The target here was a putative sterol carrier protein from Rhodobacterales, possibly just one domain of it. Proteins of this family are known for binding lipids.

The target sequence is: MCIIGAVHGMSNILQNFIEVLDPRVRGVLRGTAKLILEGEGTVMMDADGARLGDGEADVILKASETVFRAIMDGSQNPVMAYMNGKLKLEGSPQRALKVSAILTGK

The binder was a nanobody, a single antibody domain of 118 residues that reaches its target mainly through three loops, CDR1, CDR2 and CDR3. Residues are numbered straight along each chain, not by an antibody scheme.

The starting binder is: QVQLVESGGGLVQPGGSLRLSCAASGFTFSSYSMNWYRQVPGQGLEWVTSIFSQGFTLYADSVKGRFTVSRDNPKSTVSLQMNSLKPEDTGVYYCMADLLYRDTPEHWGQGTQVTVSS

Predicted complex (target, then binder):
Amino acid sequence: MCIIGAVHGMSNILQNFIEVLDPRVRGVLRGTAKLILEGEGTVMMDADGARLGDGEADVILKASETVFRAIMDGSQNPVMAYMNGKLKLEGSPQRALKVSAILTGK
Amino acid sequence: QVQLVESGGGLVQPGGSLRLSCAASGFTFSSYSMNWYRQVPGQGLEWVTSIFSQGFTLYADSVKGRFTVSRDNPKSTVSLQMNSLKPEDTGVYYCMADLLYRDTPEHWGQGTQVTVSS
């Protein structure tokens, strides 16, 4: 963990998420999605990639860093995370779960 | 050629029931998430329910407890049991097939009319 990298009011966690998610969503994601990392902040995503921001989105995903990382590395099925209450969704659930699956990079 | 054909629509009184069916062909049905949408008069297209390839289901708040979606992979069909129907359930119901993990085109049926007359 790089605690030092959070010095500018944004955690290294958000920057790392952007680095991982940008190539996964670019050219793939339709519409606009927002990731809310509980206790950390937000990441915006669309077909142009991932970036810092907190704007309007068609789909909102909310979970802990741990849950999002497990989804992103494939150890947590996003549909199961939603069913178990670990992943919270706003917008169309069908769209939100498709976005969640895209996060896996598969 | 991909086809989705809905059936089972009709006229029913409030409190009644209908069962919709969607017959699919031209793709590997068991790999797809199957969805029901409806076009309500004077409104846009509204998501109703989804059933994923793993069998999990999701419902719009407006239909939870009244509607049940199911799939029969050997027969390549998805069904929607609609109970306790209300006038606001009136609309054209569409079956839609989508691959969850891929950016592929959605496949849509032509729709079946459901009319709940008070």

How did it sit? The model gave no placement worth trusting, so we began without a reliable picture of its contacts. Everything that follows, structures and verdicts on binding alike, was computed from modelled interfaces, and none of it was measured. Each candidate was compared with the parent sequence, meaning the best design up to that point.

## First candidate: F52Y

F52Y changed one aromatic residue for another in CDR2. Against the parent sequence, this candidate was probably the stronger binder, by a plain margin in the prediction. Y52 now rested against the target's V79. Tyrosine keeps a ring to cover a nonpolar neighbor and adds a hydroxyl that tolerates water, which may have helped. With no trustworthy contacts for F52, though, we couldn't say what had changed. Y52 was carried forward.

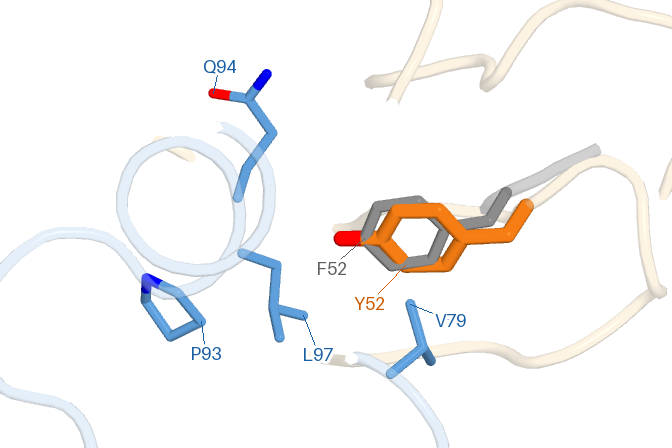
F52Y in close-up, with the old side chain in gray, the new one in orange and the target's V79, P93, Q94 and L97 in blue. Each close-up shows one of several predicted models, with close polar atoms joined by dashes; the text counts only contacts that most of the models share.

## Next: L58E + L99E

This candidate put two acids into the binder, L58E in CDR2 and L99E in CDR3. The pair was expected to lower affinity for the target, and by a lot. In the parent sequence, L58 lay against the target's Y82, while the backbone of L99 hydrogen-bonded to the target's K98. Neither contact could be placed with confidence afterwards. A charged side chain is a poor replacement for a greasy one beside an aromatic ring, which probably hurt at 58. The two mutations came together, so we couldn't divide the blame. The parent sequence stayed.

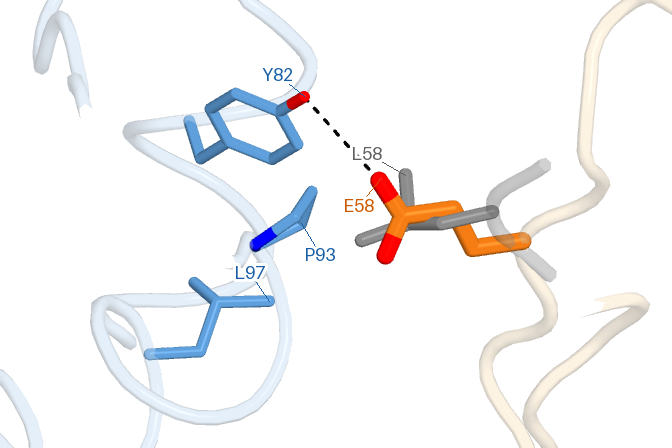
L58E, from the L58E + L99E candidate, near the target's Y82, P93 and L97.

## Next: R102E

R102E reversed a charge in CDR3. For this candidate, the predicted strength of binding persisted, about level with the parent sequence. The backbone of R102 had hydrogen-bonded to the target's K98, and E102 kept only a marginal contact there. Around it, the binder's F56 moved from the target's M80 to Y82, and L58 gained P93. On the other side of the ledger, D98 lost a hydrogen bond to Q94, and D103 lost its contact with V28. My inference is that gains and losses roughly cancelled. With no improvement, R102 stayed.

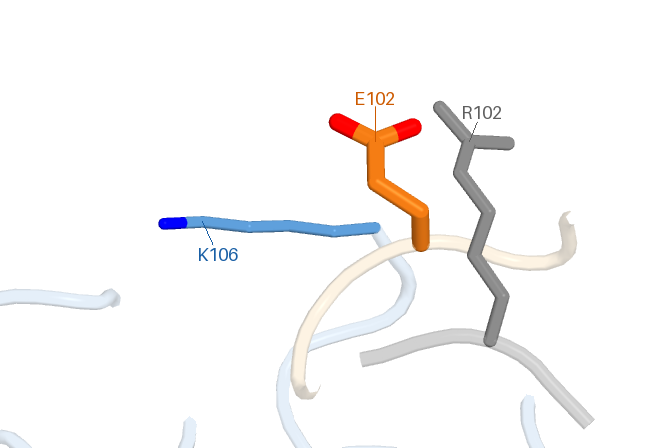
R102E in close-up, with the target's K106.

## Next: N35G + L100Q

Here N35G, in CDR1, was joined by L100Q, in CDR3. My guess, following the prediction, is that the pair weakened binding severely. N35 had made only a slight contact with the target's Q94, while L100 had covered the target's A101. Both contacts disappeared from the confident picture. Leucine suits a small nonpolar neighbor like alanine better than polar glutamine does, so L100Q is a reasonable suspect, but this candidate couldn't prove it. Neither mutation was kept.

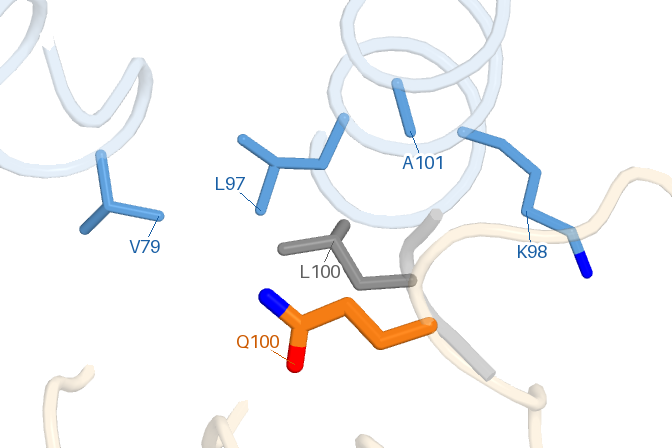
L100Q, from the N35G + L100Q candidate, near the target's V79, L97, K98 and A101.

## Next: L58T

Now position 58 was changed alone, from leucine to threonine. Compared with the parent sequence, the L58T candidate was probably the weaker binder, by a plain margin. L58 had rested on the target's Y82, and T58 had no contact we could rely on. Threonine is smaller and more polar, so it likely covered less of that greasy surface. This time there was no second mutation to share the blame. L58 remained.

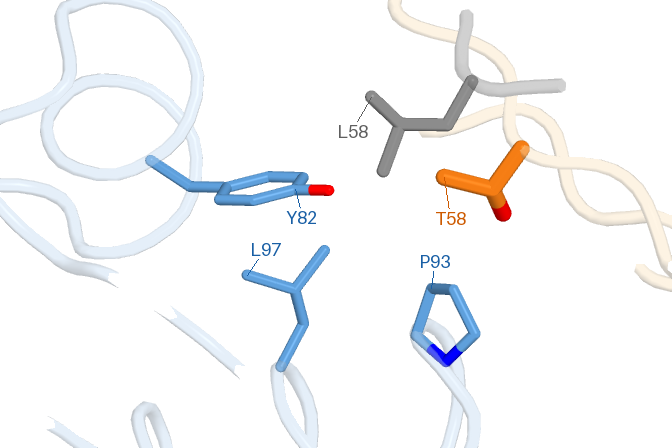
L58T in close-up, with the target's Y82, P93 and L97.

## Next: Q54R + L99F

Q54R changed CDR2 while L99F changed CDR3. Together they were expected to lower affinity for the target, plainly though not drastically. Q54 had only brushed the target's N77, and L99 had offered its backbone to K98. Neither contact survived with confidence. A bulkier side chain at 99 may have disturbed the backbone there, but the paired change left that open. The parent sequence was unchanged.

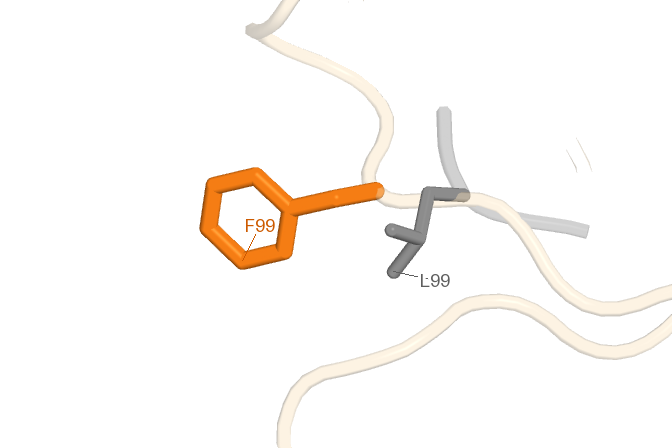
L99F, from the Q54R + L99F candidate, with no target residue close enough to be drawn.

## Next: Y101F

Y101F removed a single hydroxyl from CDR3. For this candidate, the predicted strength of binding shrank by a plain margin. Y101 had touched both A101 and K106 of the target, and F101 kept only A101. The lost hydroxyl was probably better company for a charged lysine than a bare ring edge. Y101 stayed.

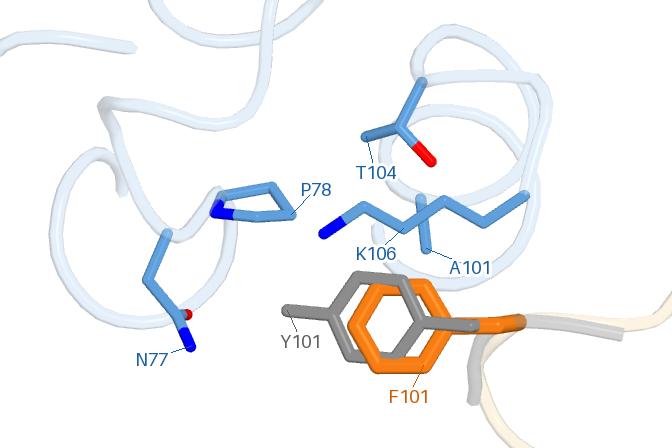
Y101F in close-up, with the target's N77, P78, A101, T104 and K106.

## Next: L100F

L100F returned to position 100, this time with an aromatic residue. My guess is that it strengthened binding, and the predicted gain was large. L100 had covered only the target's A101. F100 reached P78, V79 and A101, and its backbone hydrogen-bonded to K98. Elsewhere, the side chain of R102 picked up a hydrogen bond to the backbone of the target's K106, while D103 lost V28. The larger nonpolar ring probably covered more of this greasy patch. F100 joined the parent sequence.

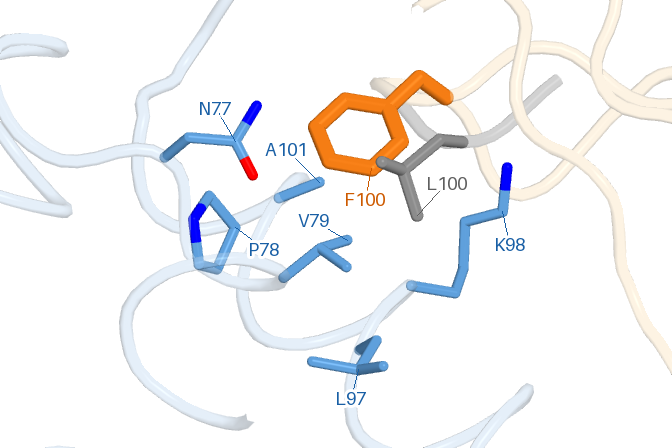
L100F in close-up, with the target's N77, P78, V79, L97, K98 and A101.

## Next: F56Y + D103Y

This candidate combined F56Y in CDR2 with D103Y in CDR3. Set beside the parent sequence, it was probably the stronger binder, by a plain margin. Position 56 still lay against the target's V79 and M80. At 103 the change was bigger: D103 had formed salt bridges with the target's R30 and R95, and Y103 gave those up. In return it spread over V28, L29, R30, K98 and I102, and its side chain hydrogen-bonded to the backbone of R30. D98 lost its bond to Q94, and R102 its bond to K106. Broad aromatic contact may have outweighed the lost charge pairing, but F56Y could have contributed too. Both mutations were carried forward.

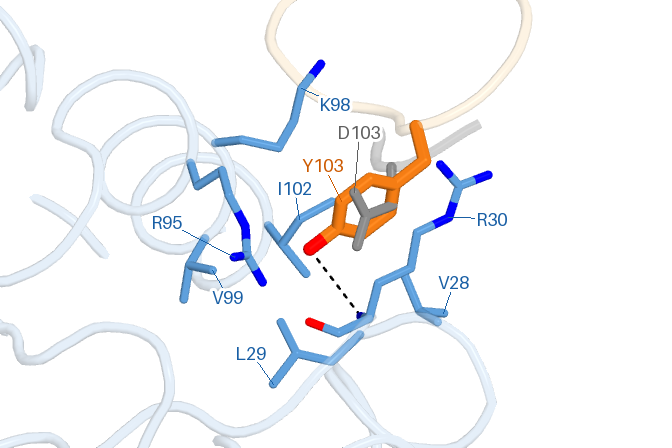
D103Y, from the F56Y + D103Y candidate, near the target's V28, L29, R30, R95, K98, V99 and I102.

## Next: Y103W

Would a larger ring do better? Y103W was expected to lower affinity for the target, by a plain margin. W103 gained contact with the target's R95 and V99, but lost V28 and the hydrogen bond to the backbone of R30. L58 also let go of L97, and the backbone of F100 lost K98, although D98 regained Q94. Extra ring surface apparently didn't repay those losses. Y103 stayed.

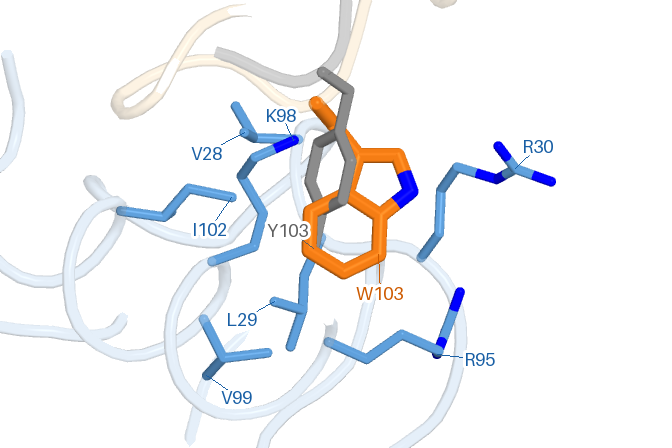
Y103W in close-up, with the target's V28, L29, R30, R95, K98, V99 and I102.

## Next: Y103K

Y103K put a positive charge at the same position. The strength of binding for this candidate shrank sharply in the prediction. None of Y103's contacts could be confidently replaced. Lysine beside the target's R30 and K98 sets like charges near each other, a likely part of the problem. The parent sequence held.

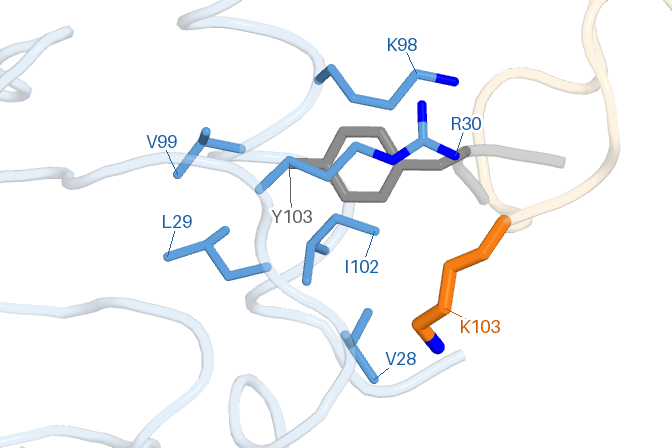
Y103K laid onto the earlier design's pose, near the target's V28, L29, R30, K98, V99 and I102.

## Next: Y103P

Y103P tried a compact, rigid residue. My guess is that it weakened binding, again by a wide margin in the model. P103 kept only V28 of the target. F100 gained L97 but lost its backbone bond to K98. Proline has neither the aromatic surface nor the hydroxyl of tyrosine, which fits the shrunken contact. Y103 remained.

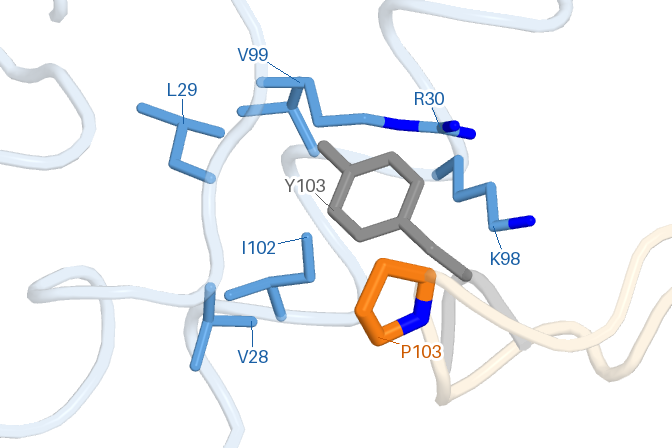
Y103P in close-up, with the target's V28, L29, R30, K98, V99 and I102.

## Next: D98S

D98S removed a negative charge from CDR3. Next to the parent sequence, this candidate was probably the weaker binder, and by a large margin. D98 had formed a salt bridge with the target's K98, and S98 showed no reliable contact. Serine is polar but uncharged, so it couldn't replace that attraction. D98 stayed.

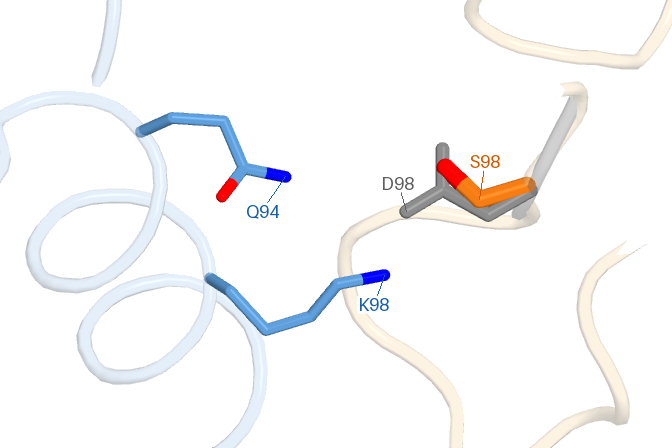
D98S laid onto the earlier design's pose, near the target's Q94 and K98.

## Next: F100L + Y103D

This candidate put back the starting residues at two positions, through F100L and Y103D. The pair was expected to lower affinity for the target drastically. L100 kept only the target's A101, and D103 only V28, while D98 gained a hydrogen bond to Q94. Losing two aromatic rings probably cost nonpolar coverage, though the shares couldn't be separated. Neither mutation was kept.

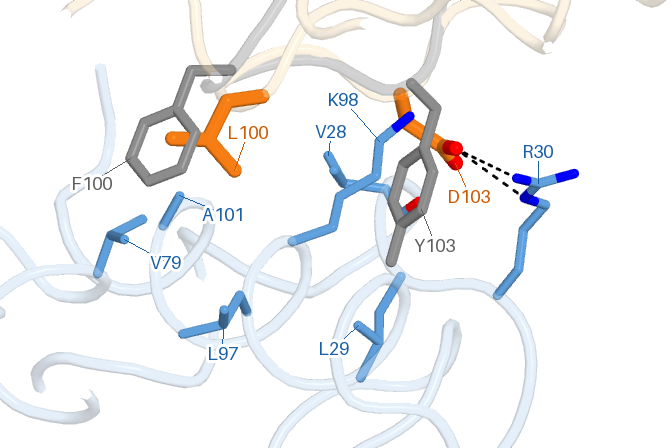
F100L + Y103D in close-up, with the target's V28, L29, R30, V79, L97, K98 and A101.

## Next: F100I

F100I tested position 100 alone. For this candidate, the predicted strength of binding shrank by a large margin. I100 held on to A101 but lost P78, V79 and the backbone bond to K98. The whole pose shifted, and Y103 lost its bond to the backbone of R30. Isoleucine is greasy but smaller than phenylalanine, so being nonpolar was apparently not enough. F100 stayed.

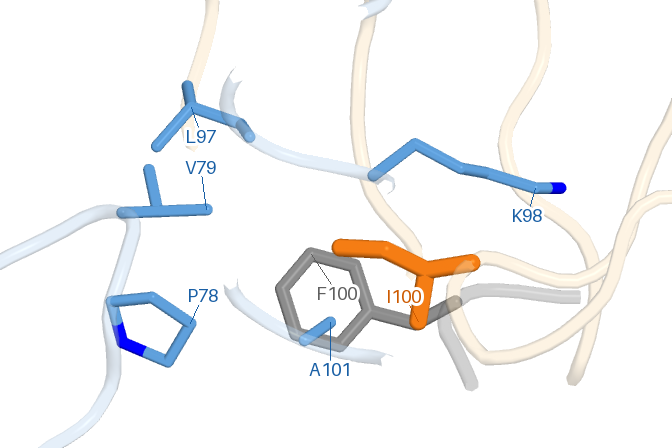
F100I in close-up, with the target's P78, V79, L97, K98 and A101.

## Next: L99N + F100L

L99N and F100L changed two neighbors in CDR3. My guess is that they weakened binding, with a large predicted loss. The backbone bonds from both positions to the target's K98 vanished, along with F100's nonpolar contacts. The smaller side chain at 100 probably contributed, but L99N had no test of its own. The parent sequence was unchanged.

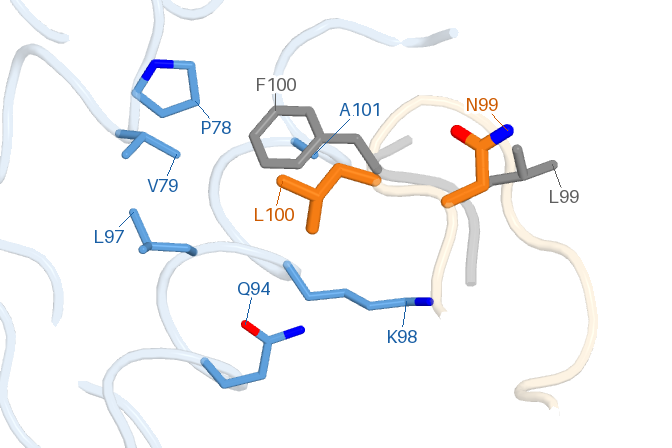
L99N + F100L in close-up, with the target's P78, V79, Q94, L97, K98 and A101.

## Next: Y52L + F100Y

Finally, Y52L in CDR2 was paired with F100Y in CDR3. Measured against the parent sequence in the model, this candidate was probably the weaker binder, by a large margin. L52 still covered V79, but Y100 kept only V79 of its former contacts. Neighboring Y101 lost A101, T104 and K106. A hydroxyl added within a greasy patch may have been unwelcome, though the pairing leaves that unsettled. Neither mutation was carried forward.

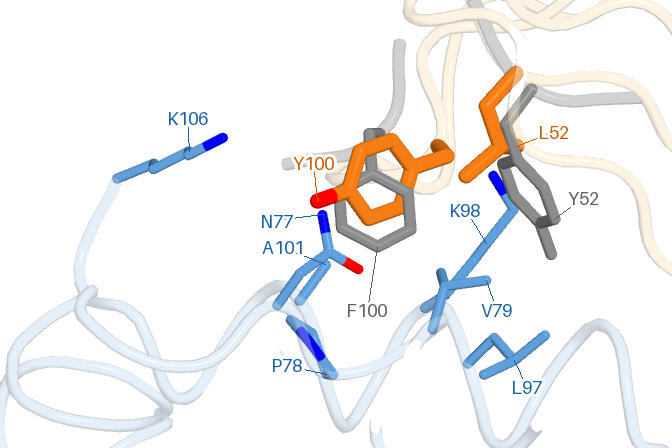
Y52L + F100Y in close-up, with the target's N77, P78, V79, L97, K98, A101 and K106.

## What this target wants

The best design overall was therefore the one that emerged from F56Y + D103Y, which also carried F52Y and L100F. It was predicted to bind far better than the start, now with a confident modelled interface.

The final sequence is: QVQLVESGGGLVQPGGSLRLSCAASGFTFSSYSMNWYRQVPGQGLEWVTSIYSQGYTLYADSVKGRFTVSRDNPKSTVSLQMNSLKPEDTGVYYCMADLFYRYTPEHWGQGTQVTVSS

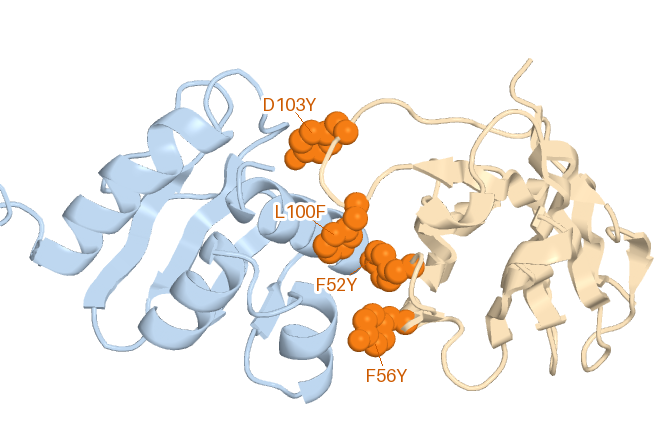
The whole final complex, with the target in pale blue, the binder in pale orange and the side chains that differ from the start as orange spheres.

The predictions favor a binder that covers a greasy surface while respecting the positive charges around it. Position 100 wants phenylalanine, set against P78, V79 and A101: leucine and isoleucine fell short in single changes, and tyrosine did so alongside Y52L. Position 103 favors tyrosine, which combines a ring with a bond to the backbone of R30. Tryptophan, lysine and proline all lost ground there. Aspartate also looked poorer, but only in paired changes.

Keep leucine at 58 for Y82 and L97, tyrosine at 101 for A101, T104 and K106, and the acid at 98 for K98. Tyrosine at 52 was favored over phenylalanine, while the benefit of tyrosine at 56 was never isolated. Leucine at 99 seems worth keeping for its backbone bond to K98, though every change there came with another. Position 102 looked more forgiving, at least in the early parent sequence where it was tested.

Y37 and W47, near Q94, and E106, paired with R30, also support the modelled interface, but they were never varied. What to avoid, then, is shrinking the greasy contacts, placing a positive charge at 103 or removing the negative one at 98.